The target is a bacterial anthranilate synthase.

Target sequence: MRKSMTTLYLLDNIDSFTYNLVDEFAQLGYALKLYRNTVPADYIYQKMQQETGPVLLVLSPGPGAPANAGSMPELLRLAAGHYPVLGICLGHQAITEHYGGSVGRAGETVHGKTANITLQKHSVFAGLPNPFPVARYHSLMATELPNALTCIAADRHIPMAIIHEQQRMLGFQFHPESILTTLGKPLLEQSIRYLLRSDA

Starting nanobody, numbered sequentially along the chain like the target: QVQLQESGGGLVQAGGSLRLSCAASGSLRGISSMTWYRQAPGKQREWVATMTNDGETYYASSVEGRFTLSRDNAKNTVYLQMNSLKPEDTAVYYCNLRGIVRLYWGQGTQVTVSS

Folding the sequences together gives this model.
């Protein structure tokens, strides 16, 4: 019993499409534990500490602003620097705010539209087309990125992917779990492998 | 590379005490917490207690009030003081260091509590 399976902890921000993420992670073969953002952050964090194998925290999409998304801001604060984190849509925005950036209106609400985003060179995107087609479902965006975060993909002026290399934080403003993001599964797989890569 | 050595296990009568030590060597850059787990024969490894690098401690409900974590930063050593021991505490106790992704395990130290 020495080989431990990686466990993904998915914080559900009461998102209508959470089961798309659940399904994608199950297809990739990861163990998954799901908690709604109404569960206290300390409780979830303690469960993460109990795992005997690697842990990745995933912050789901959800309504409203990241500061008001239940236990998400506190859980992110506890986890940052201790666990790798993947943030999707609202979760991407939470990572932006955690490092001192700003989140504001995107100028229009986007409901299920596709966009082609420009990718920077990064192993997360290895072998993927550039520009990369994605689904967008958001009314908020990162309006100011802090120096600690690097933008690795954009749609014109809108940051679409952000990363903190040392603390293993990765955010996507778009929805890789959407059927409209046709190459989302390989992107998610590469993202998880990047976040869980061993350091020498 | 990080290496861990547990010590302090042994045989003790119920109601007695032991202090376990986990000494770490090598580079500790990037290490976020030190955790004790235990495993009884035929059972899954269970979490006992965690100390984060900022000194906060967390305990399993089965040991809270009886077990206490402490550390000596000069020696890179975390201690688990185990009081009021019960036969149910009999297990191999493992020390674990957790970085952001990588985990390091000691080889374990046997604790046996006789009734």
């Amino acid at each position: 019993m020495r080989k431990s399976m990686t466990t993904l902890y998915l914080l559900d921000n009461i998102d209508s499409f959470t089961y798309n993420l659940v399904d994608e992670f199950a297809q990739l073969g990861y163990a998954l534990k799901l908690y709604r953002n109404t569960v206290p952050a300390d409780y979830i964090y303690q469960k993460m500490q109990q795992e005997t194998g690697p842990v990745l925290l995933v912050l789901s999409p959800g309504p409203g602003a990241p500061a008001n998304a239940g236990s998400m801001p506190e859980l992110l604060r506890l986890a940052a620097g201790h666990y790798p984190v993947l943030g999707i849509c609202l979760g991407h925005q939470a990572i932006t705010e955690h490092y001192g950036g700003s989140v504001g209106r995107a100028g229009e609400t986007v409901h299920g539209k596709t966009a082609n985003i420009t990718l920077q060179k990064h192993s997360v995107f290895a072998g993927l087309p550039n520009p990369f087609p994605v689904a967008r479902y958001h009314s908020l965006m990162a309006t100011e990125l802090p120096n600690a975060l690097t933008c690795i993909a954009a749609d014109r002026h809108i940051p679409m992917a952000i990363i903190h290399e040392q603390q293993r934080m990765l955010g996507f403003q778009f929805h890789p779990e959407s059927i409209l993001t046709t190459l989302g599964k390989p992107l998610l797989e590469q993202s998880i492998r990047y976040l869980l890569r061993s350091d020498a | 590379q990080v290496q861990l050595q547990e010590s302090g296990g042994g045989l003790v009568q119920a109601g007695g005490s032991l202090r376990l030590s986990c000494a770490a060597s090598g580079s500790l850059r990037g290490i976020s917490s030190m955790t004790w787990y235990r495993q009884a024969p035929g059972k899954q490894r269970e979490w006992v207690a965690t100390m984060t690098n900022d000194g906060e401690t967390y305990y399993a409900s089965s040991v809270e009030g009886r077990f206490t974590l402490s550390r000596d930063n000069a020696k890179n050593t975390v201690y688990l003081q185990m009081n009021s021991l019960k036969p149910e505490d009999t297990a191999v106790y493992y020390c674990n260091l957790r970085g952001i992704v990588r985990l390091y395990w000691g080889q374990g130290t046997q604790v046996t509590v006789s009734s």

All structures and outcomes described here are computed predictions, and none has been measured in an experiment.

The first variant changes the nanobody's serine 32 to proline, threonine 50 to valine, tyrosine 59 to phenylalanine and leucine 103 to phenylalanine. On the target, Ser32 rests against His82, Thr50 against Gln49 and Leu103 against Gly53 and Pro54, while Tyr59 grazes Gln46. Predicted affinity falls sharply from the starting design, our baseline. The complex cannot be placed reliably, so no single change can be blamed.

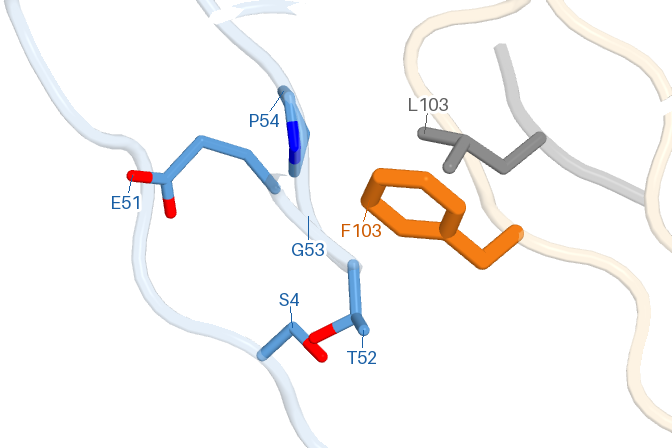
Leucine 103 to phenylalanine, overlaid on the earlier pose near target Thr52, Gly53 and Pro54, with the old side chain gray, the new one orange and target residues blue. The close-ups each come from a single predicted structure, whose polar contacts are dashed; the discussion ignores those that don't recur across predictions.

Next come serine 32 to glycine, threonine 52 to proline, tyrosine 59 to histidine and, again, leucine 103 to phenylalanine. The binder's Thr52, in CDR2, only brushes target Tyr45 and Gln49. This variant scores far below the baseline, with no dependable pose. Glycine loosens a backbone and proline constrains it, so altered loop shapes may contribute.

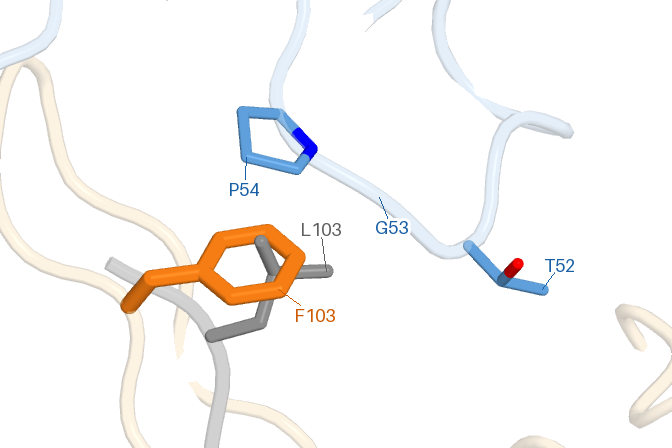
Leucine 103 to phenylalanine beside target Thr52, Gly53 and Pro54.

Serine 32 to asparagine is paired with valine 101 to isoleucine, in CDR3, where the valine lies against target Pro84 and Leu196. The pair is predicted to be strongly deleterious. Both changes are chemically modest, and without a credible pose the contacts offer no explanation.

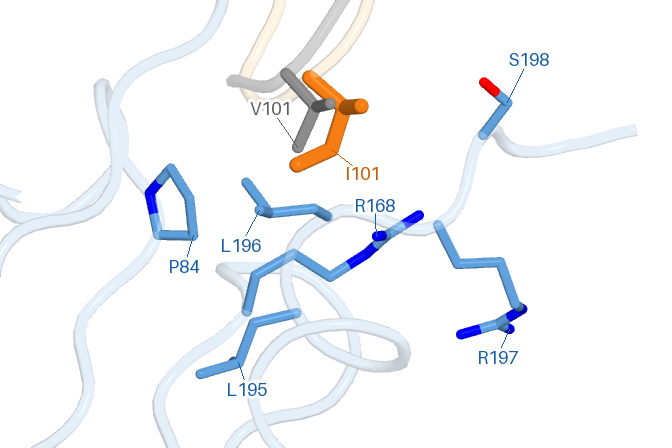
Valine 101 to isoleucine near target Pro84, Arg168 and Leu196.

Another variant combines serine 32 to lysine, arginine 98 to histidine, valine 101 to threonine and leucine 103 to glutamate. Arg98, in CDR3, hydrogen-bonds to the backbone of target Glu51 and Gly53 and leans on Tyr83. The modelled interface deteriorates. The nanobody docks differently, with Lys32 grazing target Gly70, His98 grazing Glu74, and Thr101 and Glu103 finding no steady partner. Losing the arginine's bonds and two nonpolar side chains probably undermines the original site.

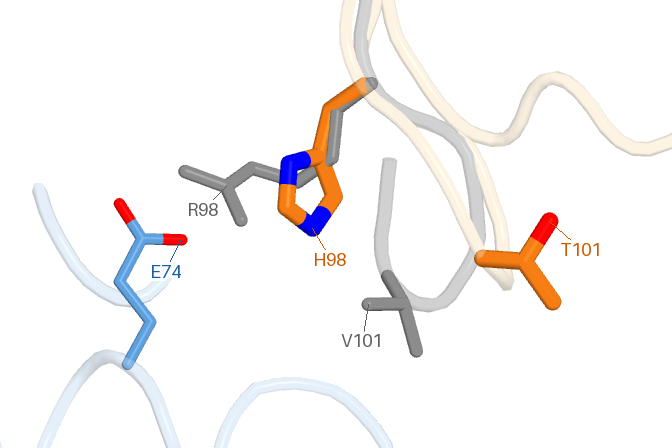
Arginine 98 to histidine and valine 101 to threonine, with the old binder overlaid on the new pose, near target Glu74.

Tyrosine 58 to leucine comes with arginine 102 to phenylalanine. Tyr58 sits against target Gln49, and Arg102 lightly contacts Ser198 and Asp199. The result is a large predicted loss, and the binding position becomes uncertain. Leucine may be a poor substitute for a flat ring here, though its effect is not isolated.

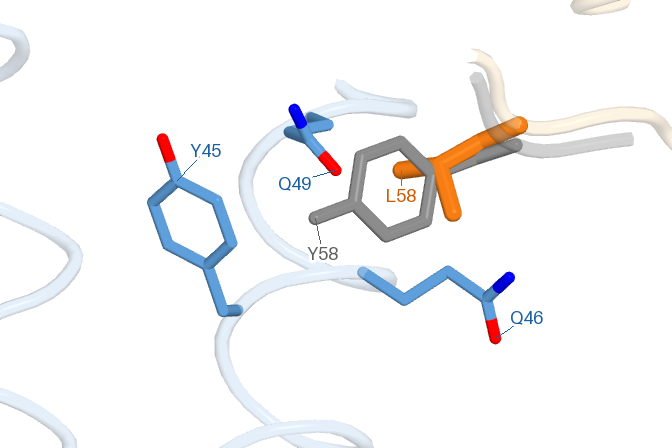
Tyrosine 58 to leucine beside target Tyr45, Gln46 and Gln49.

Arginine 102 to serine and leucine 103 to asparagine alter the CDR3 residues facing the target's tail and its Gly53–Pro54 loop, respectively. Predicted affinity falls steeply, and no trustworthy pose emerges. Polar asparagine plausibly suits the proline's hydrocarbon ring less well than leucine does.

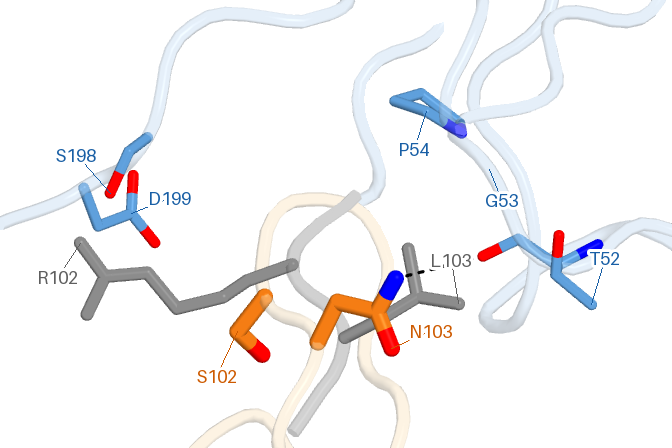
Leucine 103 to asparagine and arginine 102 to serine near target Gly53, Pro54, Ser198 and Asp199.

The following variant changes tyrosine 59 to threonine, arginine 98 to methionine, isoleucine 100 to threonine and valine 101 to threonine. Ile100 nestles among target Gly81, His82, Tyr83, Pro84, Gln167 and Arg168. It scores far below the baseline and has no well-defined placement. Methionine cannot donate the arginine's hydrogen bonds, and the threonines make the loop tip more polar; either could matter.

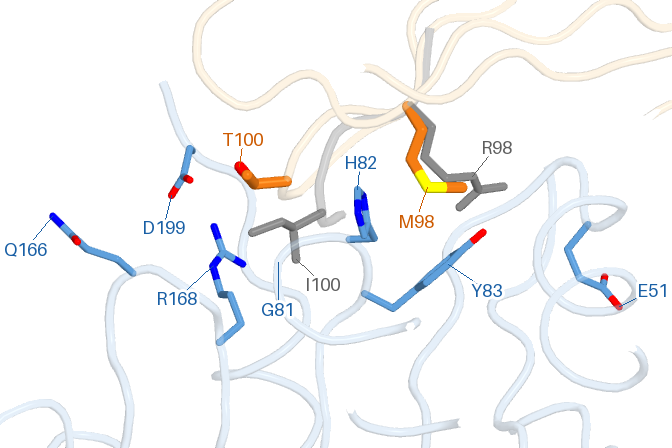
Isoleucine 100 to threonine and arginine 98 to methionine, overlaid on the earlier pose near target Glu51, His82, Tyr83 and Arg168.

Tyrosine 59 to phenylalanine returns alongside arginine 98 to isoleucine, affecting the light touch on target Gln46 and the bonds to the Glu51–Gly53 loop. The modelled interface deteriorates badly, leaving no reliable pose. Since position 59 loses only a peripheral hydroxyl, the missing arginine is the likelier cause.

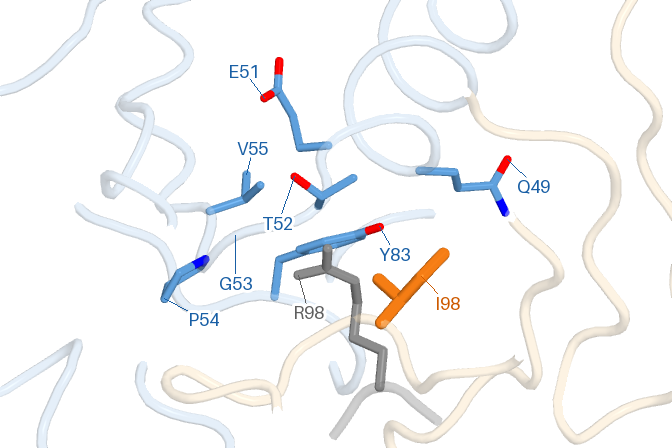
Arginine 98 to isoleucine, overlaid on the earlier pose beside target Glu51, Gly53 and Tyr83.

In CDR2, threonine 52 to arginine is combined with asparagine 53 to serine. The threonine skims target Tyr45 and Gln49, and the asparagine skims His82. Predicted affinity rises sharply, and this variant becomes the baseline. Arg52 hydrogen-bonds to target Tyr45, His82 and the backbone of Leu78, and also lies against His82, while Ser53 remains marginal. The arginine's long reach to polar partners probably explains the gain, although the serine may contribute.

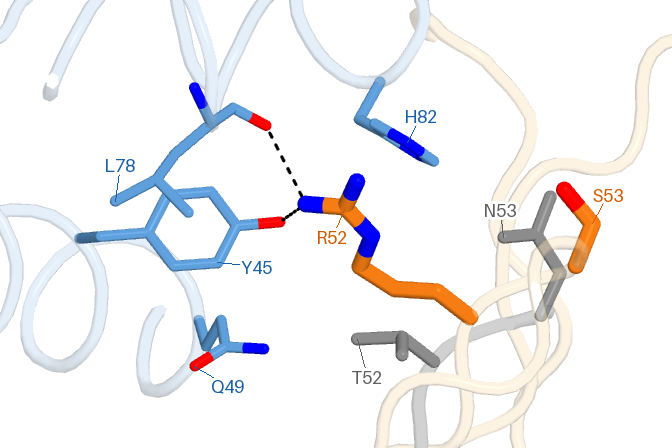
Threonine 52 to arginine and asparagine 53 to serine near target Tyr45, Leu78 and His82.

From this baseline, arginine 52 to leucine and arginine 98 to isoleucine replace the side chains bonded to target Tyr45, Leu78 and His82 and to Glu51 and Gly53. The predicted loss is large, and the docking becomes unreliable. Neither new side chain can donate a hydrogen bond, which likely leaves both patches unsatisfied.

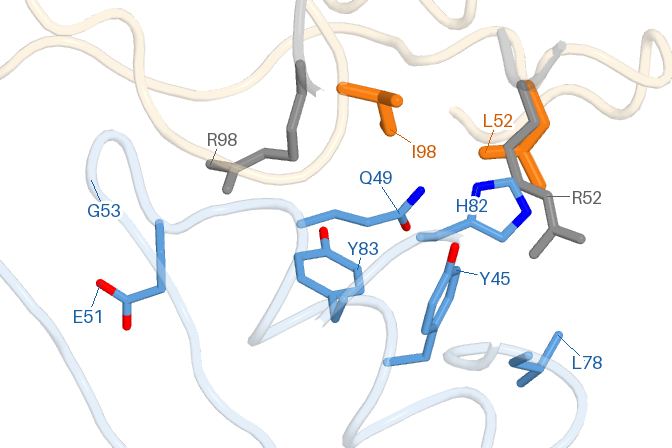
Arginine 98 to isoleucine and arginine 52 to leucine, overlaid on the earlier pose near target Tyr45, Glu51, Gly53 and His82.

Serine 32 to leucine and valine 101 to isoleucine enlarge the residues touching target His82 and the Pro84–Leu196 patch. The variant scores below the baseline. Both keep their partners, and binder Tyr37 adds contact with target Gln50, so the contacts do not account for the decline.

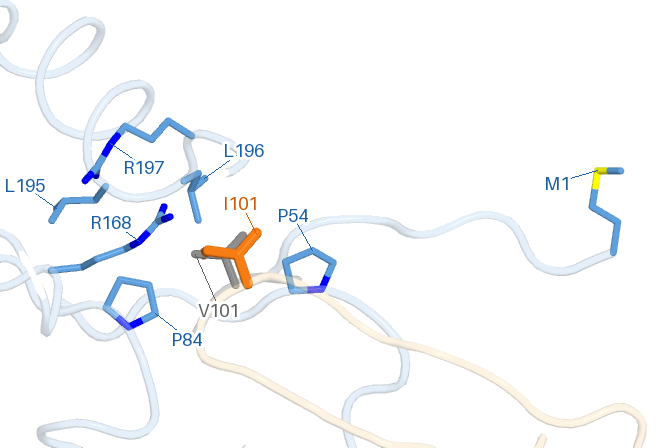
Valine 101 to isoleucine among target Pro54, Pro84 and Leu196.

Tyrosine 58 to arginine is tested with arginine 102 to methionine. In this baseline Tyr58 covers target Tyr45 and Gln49, and Arg102 grazes Ser198. The combination is predicted to be deleterious. Arg58 forms a salt bridge with target Asp42 and keeps Tyr45 but loses Gln49, while Met102 settles against Ser198. An exposed salt bridge may not repay the loss of a ring lying along the helix.

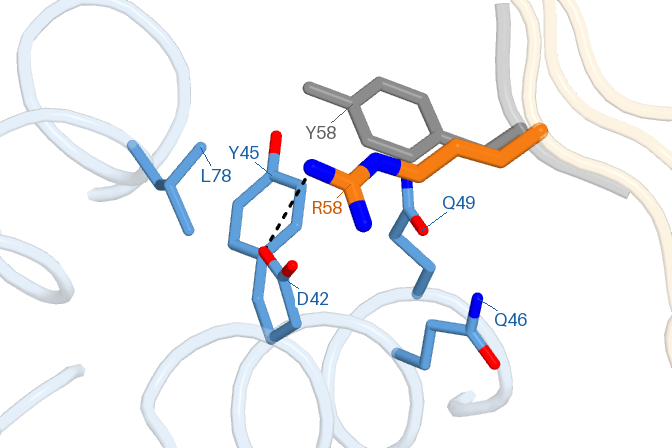
Tyrosine 58 to arginine beside target Asp42, Tyr45 and Gln49.

Serine 32 to glycine, serine 53 to leucine, tyrosine 58 to leucine and glycine 99 to isoleucine are made together. Ser32 rests on target His82, Ser53 and Gly99 brush it, and Tyr58 spans Tyr45 and Gln49. Predicted affinity falls a long way. Positions 32 and 99 lose contact, and Leu58 holds only Tyr45. Binder Tyr37 loses target Glu51 and Thr52, and binder Trp47 loses Gln50. New hydrogen bonds from the binder's Thr50 and Arg52 evidently do not compensate, perhaps partly because Arg52 now approaches the like-charged target Arg77.

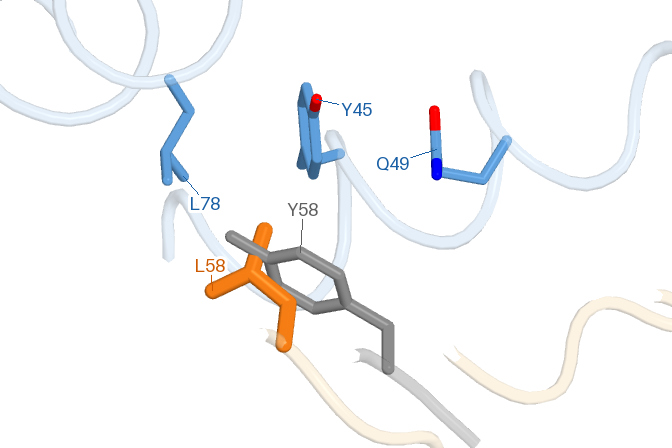
Tyrosine 58 to leucine near target Tyr45, Gln49 and Leu78.

Threonine 50 to glycine accompanies valine 101 to isoleucine. The threonine now only grazes target Gln49, while the valine meets Pro84 and Leu196. The modelled interface deteriorates greatly. Gly50 loses contact, and Ile101 adds target Arg168. Binder Arg52 trades its bond to target Tyr45 for a salt bridge with Asp42, and binder Tyr37 swaps its backbone partners Gln49 and Glu51 for Gln50. This rearrangement suggests that a lightly contacting residue can still help position its neighbours.

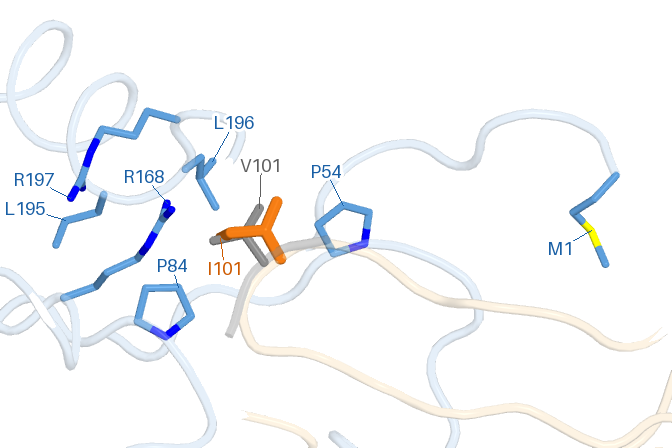
Valine 101 to isoleucine near target Pro84, Arg168 and Leu196.

Serine 53 to threonine and isoleucine 100 to serine alter a marginal contact with target His82 and the side chain lodged between the Gly81–Pro84 loop and Gln167 and Arg168. The outcome is a predicted loss. Thr53 has no steady partner, and Ser100 retains only Arg168. Serine is probably too small and polar to fill this recess.

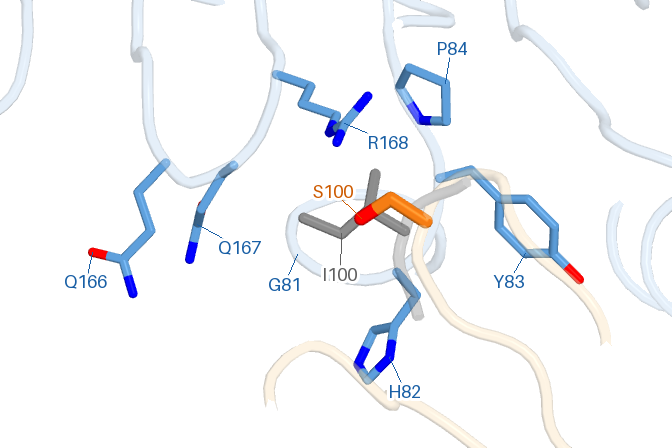
Isoleucine 100 to serine among target His82, Tyr83, Pro84 and Arg168.

Arginine 29 to serine, at a CDR1 position without steady target contact, is joined by isoleucine 100 to leucine in that same recess. The pair is predicted to be beneficial and becomes the baseline. Leu100 keeps the isoleucine's partners except Pro84, binder Val101 gains target Pro54, and the backbone of binder residues 100 to 102 hydrogen-bonds to target Asp199. These bonds may explain the gain, though an indirect effect of Ser29, which stays off the target, cannot be excluded.

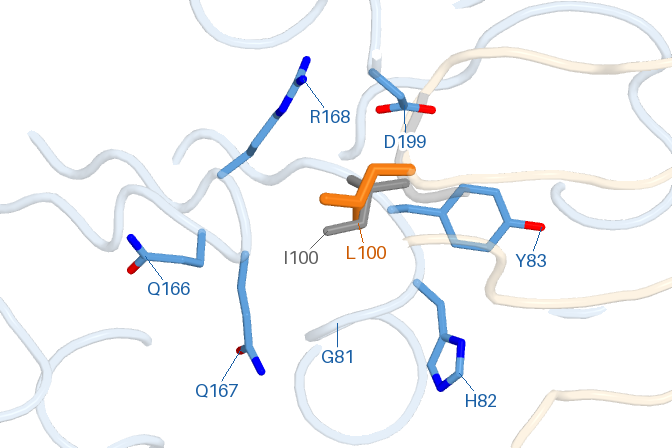
Isoleucine 100 to leucine near target His82, Tyr83, Arg168 and Asp199.

Threonine 50 to glutamine is then paired with valine 101 to tyrosine. Thr50 skims target Gln49, while Val101 contacts Pro54, Pro84 and Leu196 and bonds to Asp199 through its backbone. The variant scores far below the baseline. Gln50 bonds to the backbone of target Gln49, and Tyr101 leaves both prolines to lie along Arg168 and the tail, bonding to Asp199. Binder Tyr37 loses its bonds to target Gln49 and Glu51, and binder Arg52 exchanges Tyr45 for Gln46. The larger side chains seem to gain contacts by displacing more useful ones.

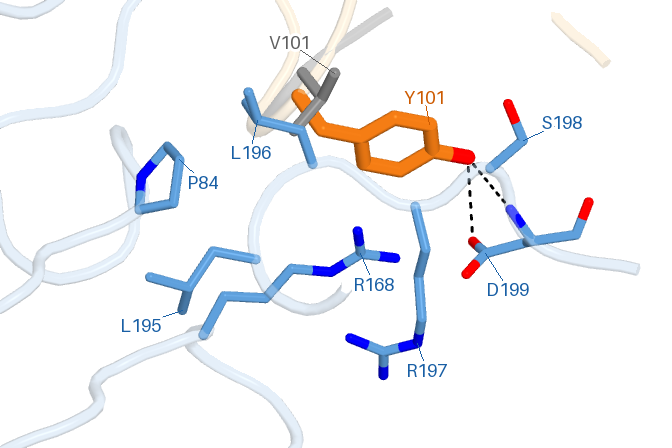
Valine 101 to tyrosine near target Pro84, Arg168, Leu196 and Asp199.

A further variant changes glutamate 56 to lysine, tyrosine 58 to tryptophan, glycine 99 to arginine and leucine 100 to isoleucine. Glu56 has no steady partner, Tyr58 covers target Tyr45 and Gln49, Gly99 brushes His82 and Asp199, and Leu100 fills the recess. The modelled interface improves, and these changes are kept. Trp58 adds target Gln46 and a hydrogen bond to Asp42, while Lys56 and Arg99 add no contacts. Ile100 regains Pro84 but gives up the Asp199 bond, and binder Ser32 now bonds to target His82 as Arg52 stops doing so. The broader ring is a plausible source of the gain, but it is not tested alone.

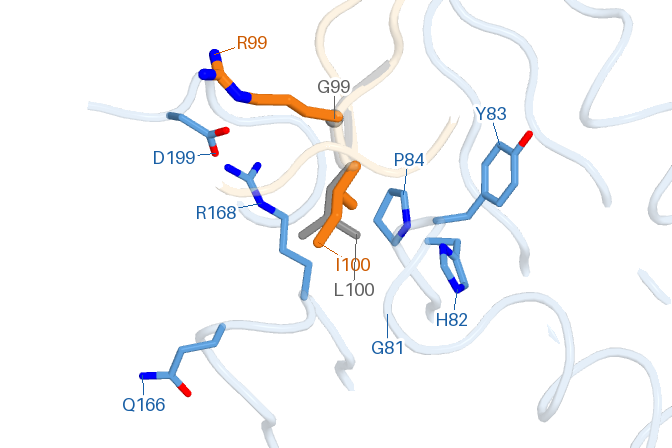
Leucine 100 to isoleucine and glycine 99 to arginine near target His82, Pro84, Arg168 and Asp199.

This last variant is the best overall, with a confidently modelled interface and predicted affinity far above the start. It carries Ser29, Arg52, Ser53, Lys56, Trp58 and Arg99, with position 100 back to isoleucine.

Final sequence: QVQLQESGGGLVQAGGSLRLSCAASGSLSGISSMTWYRQAPGKQREWVATMRSDGKTWYASSVEGRFTLSRDNAKNTVYLQMNSLKPEDTAVYYCNLRRIVRLYWGQGTQVTVSS

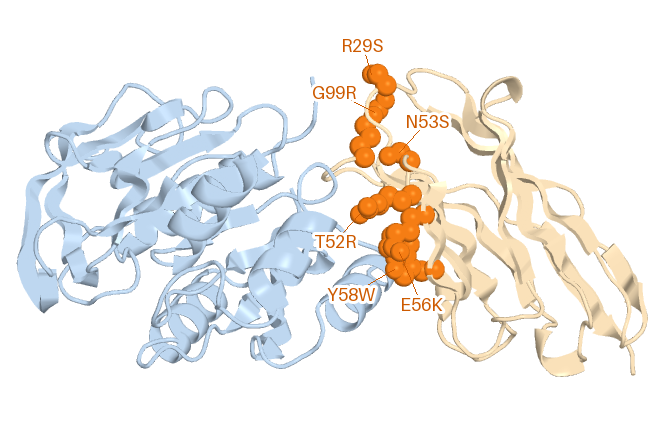
The final complex, with the target pale blue, the binder pale orange and side chains that differ from the start as orange spheres.

Against this target, the predictions favor long hydrogen-bond donors at two binder positions: Arg52, reaching target Tyr45 and the Leu78 backbone, and Arg98, reaching the Glu51 and Gly53 backbone. They favor a broad aromatic ring at binder position 58 along the target's Asp42–Gln49 helix. CDR3 does best with isoleucine or leucine at 100 in the recess by target Tyr83 and Arg168, valine at 101 against Pro84 and Leu196, and leucine at 103 against Gly53 and Pro54. The binder's framework residues Tyr37, Trp47 and Trp105 complete the interface along target residues 49 to 52.

The predictions also favor keeping the binder's small, polar Ser32 and Thr50, and avoiding nonpolar replacements for Arg52 or Arg98, polar residues at 100, 101 or 103, and extra bulk at 101. Because every variant combines changes, these preferences are inferences. New contacts, even salt bridges, accompany predicted losses when the binder's Tyr37 and Arg52 lose their established hydrogen bonds to target Glu51 or Tyr45.